# Minibinder design against a Burkholderiaceae phosphoglycolate phosphatase

Target, phosphoglycolate phosphatase: MGRAFDVAPDNARYAELRQEFLREYESALCVDSSLFPGMDDTLQHLEQRGIRWGIVTNKFARFTLPLVQALKLSERAACVVSGDTTPFSKPHPAPLLHALSCASVDASAAMYVGDDQRDIEAGRAAGMRTVVASYGYLGNGVPYQQWGADAVVHCPSELLSLIAN

Starting minibinder: MSREAKEAFKKDMKRLLREIIRSGRTEGIEVKEPLPPSVEELKELFAEAYEELLEVAREEGLNEIEFAGYFTMLWQMLRGKVLQ

Here is the predicted structure of the unmutated complex.
Amino acid sequence: MGRAFDVAPDNARYAELRQEFLREYESALCVDSSLFPGMDDTLQHLEQRGIRWGIVTNKFARFTLPLVQALKLSERAACVVSGDTTPFSKPHPAPLLHALSCASVDASAAMYVGDDQRDIEAGRAAGMRTVVASYGYLGNGVPYQQWGADAVVHCPSELLSLIAN
Amino acid sequence: MSREAKEAFKKDMKRLLREIIRSGRTEGIEVKEPLPPSVEELKELFAEAYEELLEVAREEGLNEIEFAGYFTMLWQMLRGKVLQ
């Protein structure tokens, strides 16, 4: 690892969005599902730089863990935090605080990436840098420009520019 | 659960958390109060007790991230017992 604590759960909302689609189609379409275009390459670059990453989703472990395994992410992720791992879900910071604890990383050295206002709220409450993934499912509510995130990325590879140090 | 039973259980939650922090484990730890009847009610108790549990962790010298680890251990232990 570069810094021992360069952990960002930077694909948590990306994985959560993918998992929402997969869970709704799990009985029929799970085999055909894949990561967002460019995300696997981005994760590989993070790993090559020694940067740890993890997954935080509001979905329960019984749905999350098989999917993470099917996408071949189980041994690559520093942690996987499901909706029942802690008693609270996003926007409460507990799931993110647990991810930081699991990875032994200070919040100030970590980044949380999401495509829902609850992701940004949870990340800020946890003291993390927050990033909107504009390519995800953004919902019908407040425009993402008003969520108060620290940055926006428009494709997965742009995450690499945020962590260039 | 009655208000009185909830308060008794929350007091036990604080004791349990302190024991987990000091020992680093959950095996063999005795829950002294009756368990809530469901995971949903257990979640409500965790929500109601969150700040009190955080204060217990601060009394033990932990920051919020360290607290989150032990908080999760307490949650998983109690959830497991409720589901038995």

All structures and binding effects here come from computation rather than measurement.

## 1. Positions 64, 71, 75 and 79

Glu64→Asp, Phe71→Tyr, Trp75→Gln and Arg79→Ala, all in the binder's third helix, are predicted to weaken binding greatly. No reliable pose emerges. In the starting design, Trp75 hydrogen-bonds to the target backbone at Asp84 and Thr85 and lies against Thr86 and Pro87, while Arg79 forms a salt bridge with Asp84. Removing both the large ring and the charge plausibly loosens the hold on this target loop.

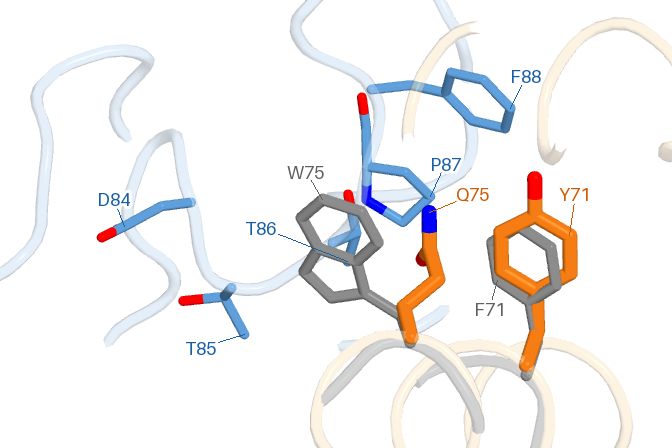
Trp75→Gln and Phe71→Tyr overlaid on the earlier pose near Asp84 to Phe88, with old side chains gray, new ones orange and target residues blue. Each close-up shows one of several predicted models, with close polar atoms joined by dashes; the text counts only contacts that most of the models share.

## 2. Positions 50, 64 and 71

With Tyr50→Met, Glu64→Met and Phe71→Glu, the design is a far poorer predicted binder, and its placement is uncertain. The binder's Tyr50 had rested against target Phe88 and His92, and its Phe71 against Pro87 and Phe88. Both rings go, and a carboxylate probably suits that nonpolar patch badly.

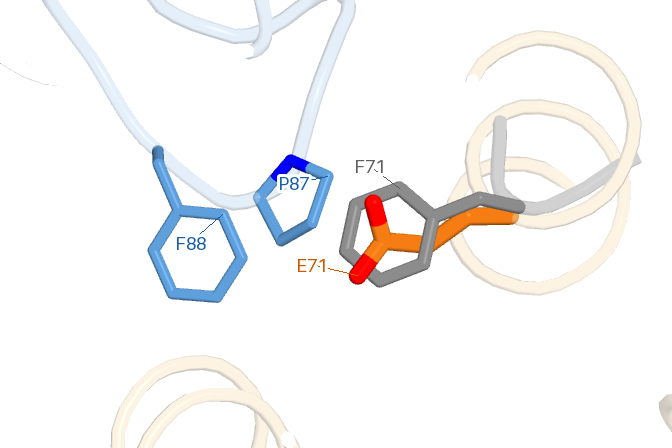
Phe71→Glu beside target Pro87 and Phe88.

## 3. Positions 43, 64, 65 and 69

Lys43→Leu, Glu64→Phe, Ile65→Leu and Gly69→Leu are together predicted to be very harmful. The binder's Ile65 had fitted against target Leu100, Ser101 and Asp106, with Glu64 against Leu97. Reshaping these neighbors may spoil the fit to the target helix, but there is no dependable pose to confirm it.

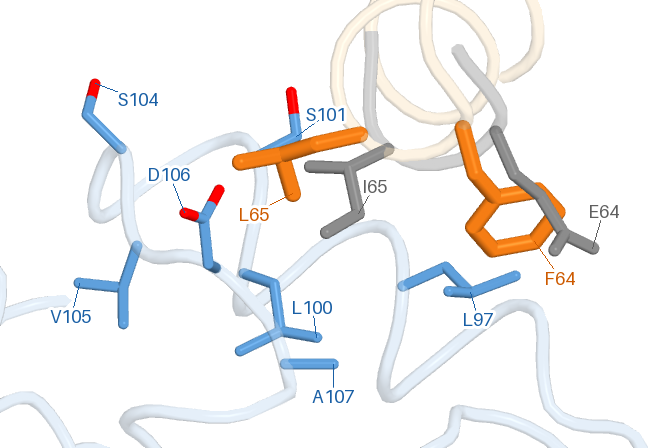
Ile65→Leu and Glu64→Phe overlaid on the earlier pose near target Leu97, Leu100 and Ser101.

## 4. Positions 47, 50, 76 and 79

Ala47→Val, Tyr50→Phe, Gln76→Arg and Arg79→Ile are predicted to weaken binding sharply, leaving the pose unresolved. Valine may crowd target Phe88, which the small Ala47 had touched. The mutations also replace the Gln76 amide, which hydrogen-bonded to the target backbone at Asp84 and Thr85, and remove the charge that paired with Asp84.

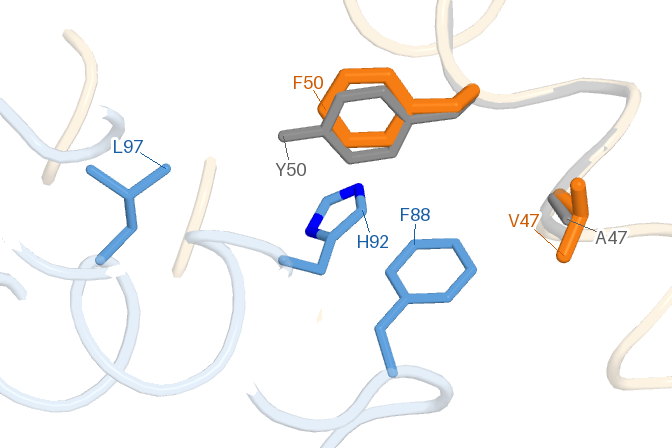
Tyr50→Phe and Ala47→Val overlaid on the earlier pose near target Phe88 and His92.

## 5. Positions 69, 71, 72 and 75

Combining Gly69→Asn, Phe71→Trp, Thr72→Tyr and Trp75→Met gives a much poorer predicted binder with no trustworthy pose. The binder's Thr72 had hydrogen-bonded to target His98, where tyrosine may be too long to fit. Methionine also lacks the ring NH with which Trp75 can bond to the target backbone.

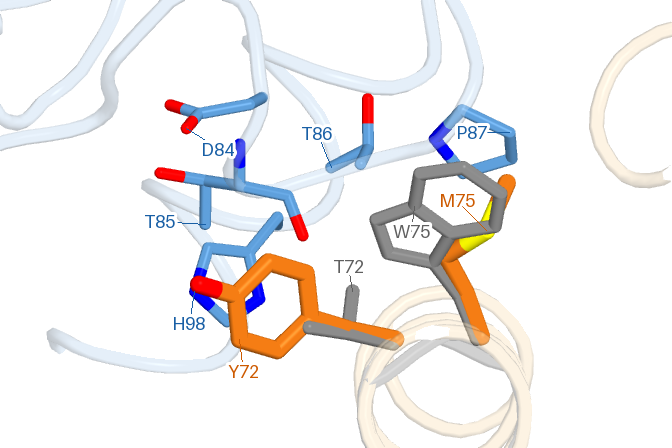
Thr72→Tyr and Trp75→Met overlaid on the earlier pose near target Asp84 to Pro87 and His98.

## 6. Positions 43, 47 and 50

Lys43→Phe, Ala47→Ile and Tyr50→His, along the binder's second helix, are predicted to be strongly harmful. The binder cannot be placed reliably. All three original residues bordered target Phe88, Lys43 only lightly, so added bulk at 43 and 47 could keep that ring from settling against the helix.

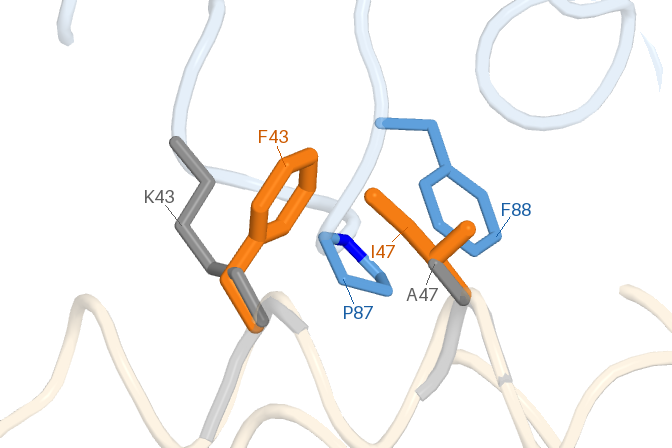
Lys43→Phe and Ala47→Ile overlaid on the earlier pose near target Pro87 and Phe88.

## 7. Positions 46, 64, 69 and 79

Phe46→Arg, Glu64→Ile, Gly69→Ala and Arg79→Lys make a far poorer predicted binder, with an uncertain pose. Lysine keeps the positive charge facing target Asp84. A likelier problem is the charged arginine in place of Phe46, which had covered target Pro87, though no single mutation can be blamed.

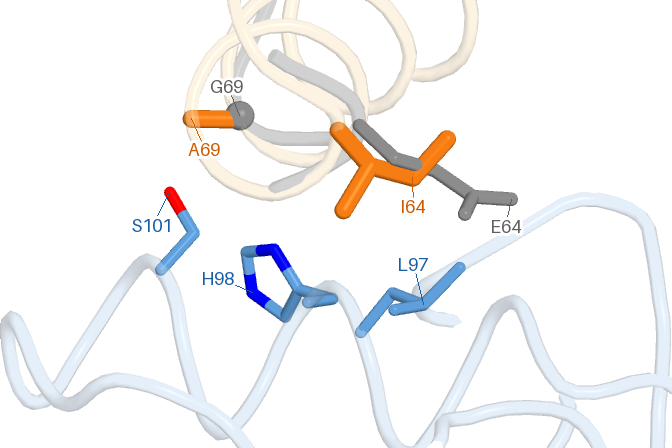
Glu64→Ile and Gly69→Ala overlaid on the earlier pose near target Leu97, His98 and Ser101.

## 8. Positions 46, 64, 75 and 76

Phe46→Pro, Glu64→Leu, Trp75→Met and Gln76→Pro are predicted to weaken binding severely, and no credible complex results. Proline lacks a backbone NH and may distort both binder helices. The side chains that held the target loop from Asp84 to Pro87 through positions 46, 75 and 76 are also gone.

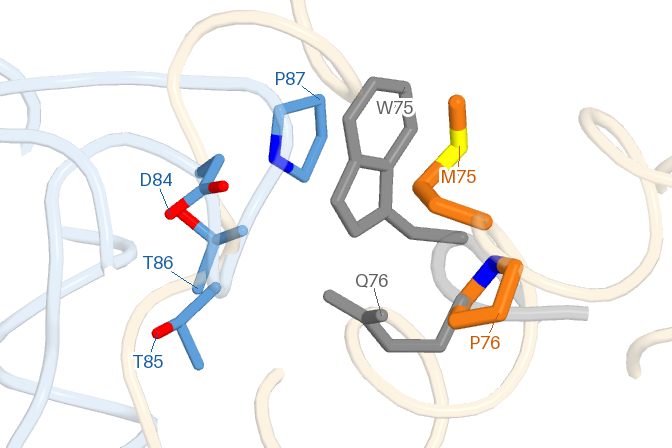
Trp75→Met and Gln76→Pro overlaid on the earlier pose near target Asp84 to Pro87.

## 9. Positions 31, 57 and 71

Val31→Ile, Ala57→Ser and Phe71→His are predicted to strengthen binding, and this becomes the working design. The binder's His71 lies against target Pro87 and Phe88 as Phe71 did, suggesting that a smaller, more polar ring can serve here. Positions 31, in a binder loop, and 57, in its second helix, make no lasting target contact. The contacts do not explain the gain.

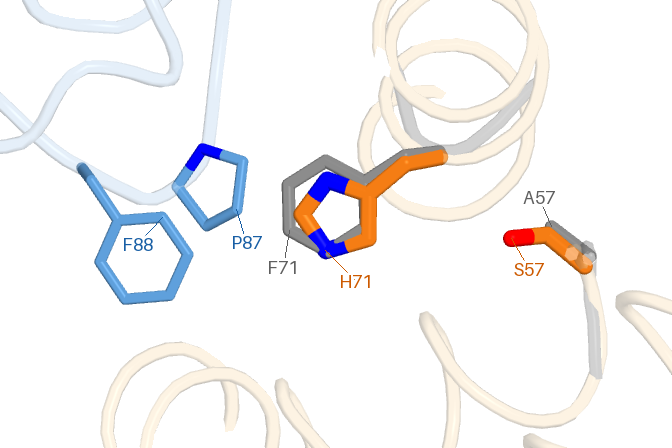
Phe71→His and Ala57→Ser, with target Pro87 and Phe88.

## 10. Positions 64, 69, 79 and 83

Adding Glu64→Leu, Gly69→Arg, Arg79→Lys and Leu83→Gln is predicted to be helpful, and all four carry forward. Leu64 keeps the contact with target Leu97, probably as a better nonpolar match than glutamate. Lys79 retains the salt bridge with target Asp84 and adds a hydrogen bond to its backbone, while the binder's Trp75 gains one to the backbone of Thr86. Arg69 only grazes target Ser101, and Gln83 has no stable contact.

Lys79 and Leu64 appeared in designs 7 and 8, respectively, so those losses may owe more to the accompanying mutations.

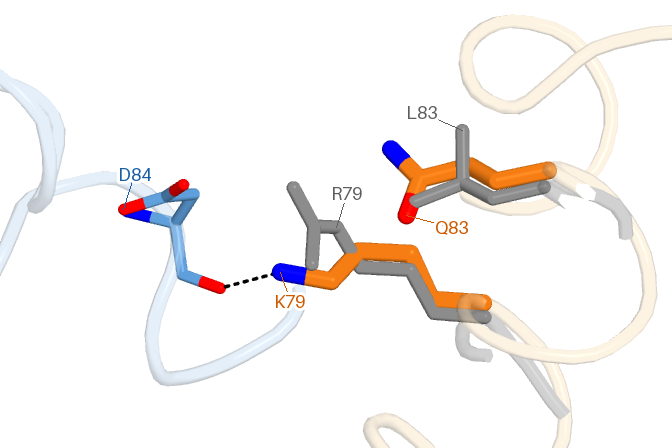
Arg79→Lys and Leu83→Gln, with target Asp84.

## 11. Positions 43, 46 and 68

Lys43→Arg, Phe46→Leu and Ala68→Gly yield a much poorer predicted binder than the working design. Arg43 and Leu46 both lie against target Pro87 and Phe88, and Arg43 gains a hydrogen bond to the Pro87 backbone. However, Gly68 only brushes target Leu97, where alanine had packed, and glycine may also destabilize the helix. The binder's Trp75 loses its bond to Thr86 and Lys79 its salt bridge, losses that apparently outweigh the new contacts.

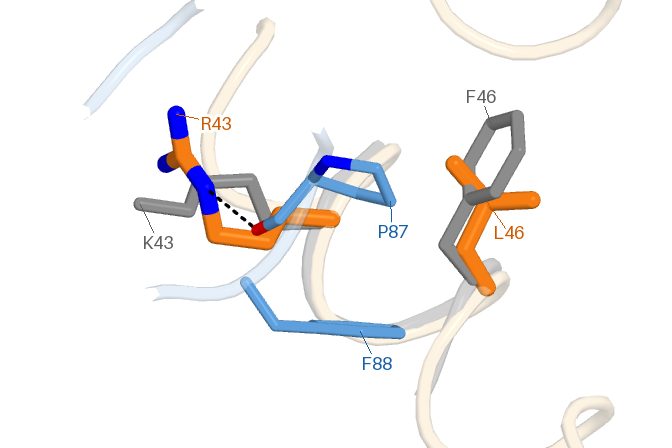
Phe46→Leu and Lys43→Arg beside target Pro87 and Phe88.

## 12. Positions 47, 50 and 65

Ala47→Gly, Tyr50→Ser and Ile65→Val are predicted to be highly harmful, with no convincing pose. Each shortens a binder side chain that packed against the target: 47 and 50 at Phe88, and 65 at Leu100 and Ser101. Gaps probably open at both patches.

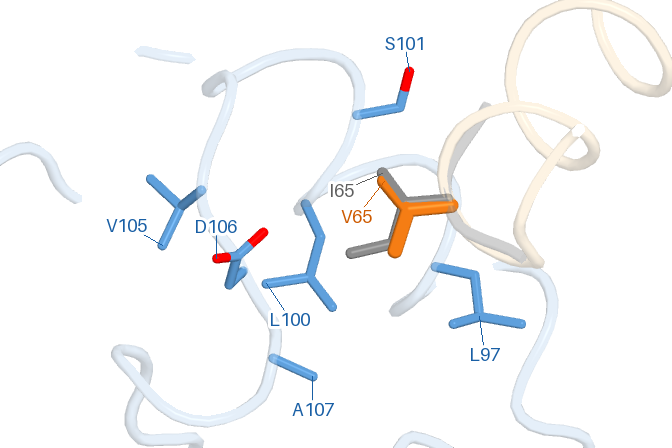
Ile65→Val near target Leu97, Leu100 and Ser101.

## 13. Positions 47, 65, 69 and 76

Together, Ala47→Gly, Ile65→Ser, Arg69→Lys and Gln76→Leu are predicted to weaken binding substantially. The pose is unreliable, but glycine and serine offer less nonpolar surface to target Phe88 and Leu100. Leucine's side chain also cannot make Gln76's hydrogen bonds to the target backbone.

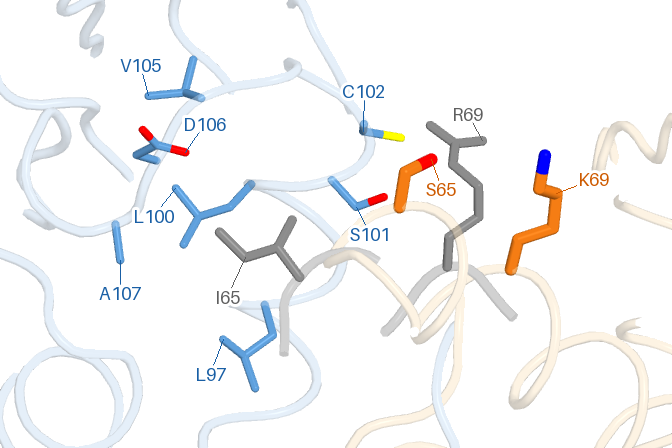
Ile65→Ser and Arg69→Lys overlaid on the earlier pose near target Leu100 and Ser101.

## 14. Positions 49, 56 and 76

The design with Ala49→Thr, Val56→Ile and Gln76→Arg is a far poorer predicted binder and has no settled pose. Of the three binder residues, only Gln76 had steady target contacts. Arginine is longer and can only donate hydrogen bonds, so it may fit the backbone at Asp84 and Thr85 poorly, consistent with design 4.

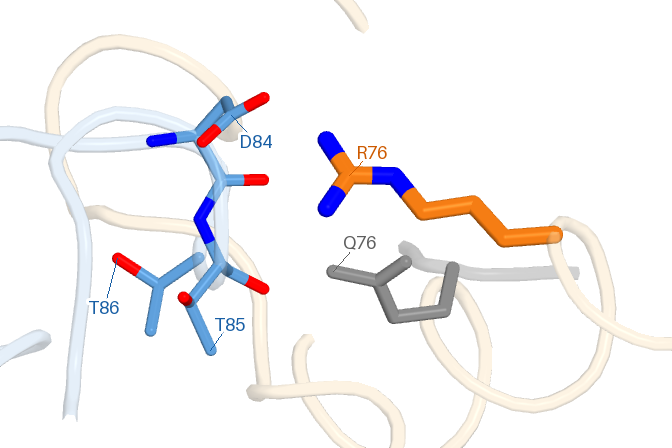
Gln76→Arg overlaid on the earlier pose near target Asp84, Thr85 and Thr86.

## 15. Positions 3, 6 and 49

Arg3→Glu, Lys6→Arg and Ala49→Thr give a better predicted binder, which becomes the working design. Positions 3 and 6, in the binder's first helix, and 49, in its second, make no steady target contact before or after, so any benefit is presumably indirect. The presence of Thr49 here adds to the suspicion of Gln76→Arg in design 14.

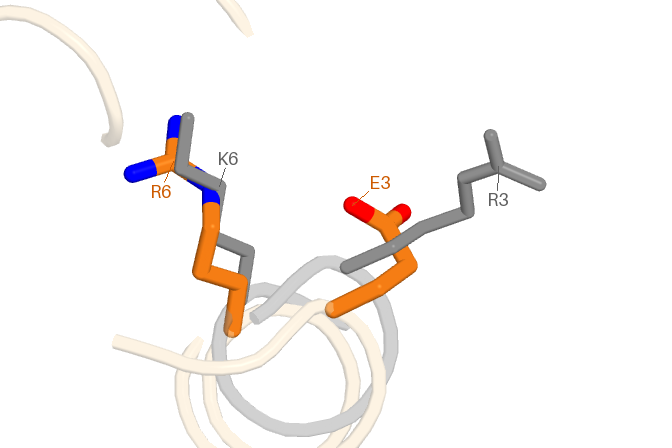
Arg3→Glu and Lys6→Arg, with no target residue close enough to draw.

## 16. Positions 50, 64 and 75

Tyr50→Ile, Leu64→Ile and Trp75→Gln are predicted to be very harmful, leaving the binder's placement in doubt. Isoleucine removes the ring that met target Phe88 and His92. Glutamine can hydrogen-bond, but probably cannot replace Trp75's broad face against target Thr86 and Pro87.

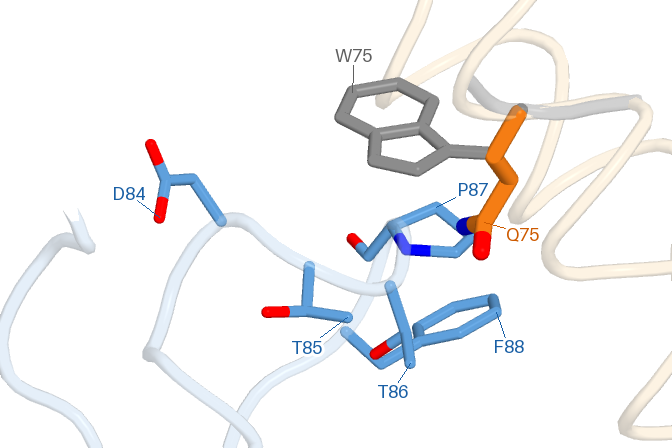
Trp75→Gln overlaid on the earlier pose near target Asp84 to Phe88.

## The final design

Design 15 is the best overall, combining the mutations of designs 9, 10 and 15. It is a far better predicted binder than the start, with a confidently modelled interface.

Final sequence: MSEEAREAFKKDMKRLLREIIRSGRTEGIEIKEPLPPSVEELKELFAETYEELLEVSREEGLNLIEFARYHTMLWQMLKGKVQQ

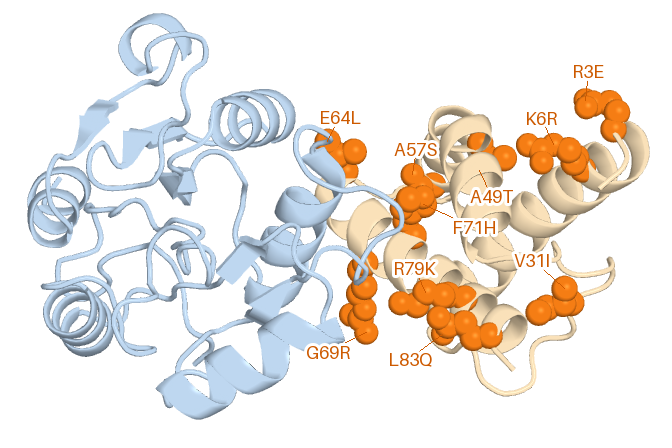
The final complex, with the target pale blue, the binder pale orange and side chains that differ from the start as orange spheres.

## What the predictions favor

At the target's Asp84 to Phe88 loop, the predictions favor a large ring with a hydrogen-bond donor at binder position 75 (Trp), an amide at 76 (Gln) and a positive charge at 79 (Lys or Arg). Around target Pro87 and Phe88, they favor rings at binder positions 46 (Phe), 50 (Tyr) and 71 (His or Phe), with a small alanine at 47.

Against the target helix, the favored binder residues are the nonpolar Leu64 and Ala68 at Leu97, Ile65 at Leu100 and Ser101, and the short, polar Thr72 at His98.

The predictions argue against replacing Trp75 or Gln76, removing the rings, changing the size of residue 47, shortening residue 65, or putting proline or glycine at helical contact positions. Every design changed several residues at once, so these preferences are inferred from combinations.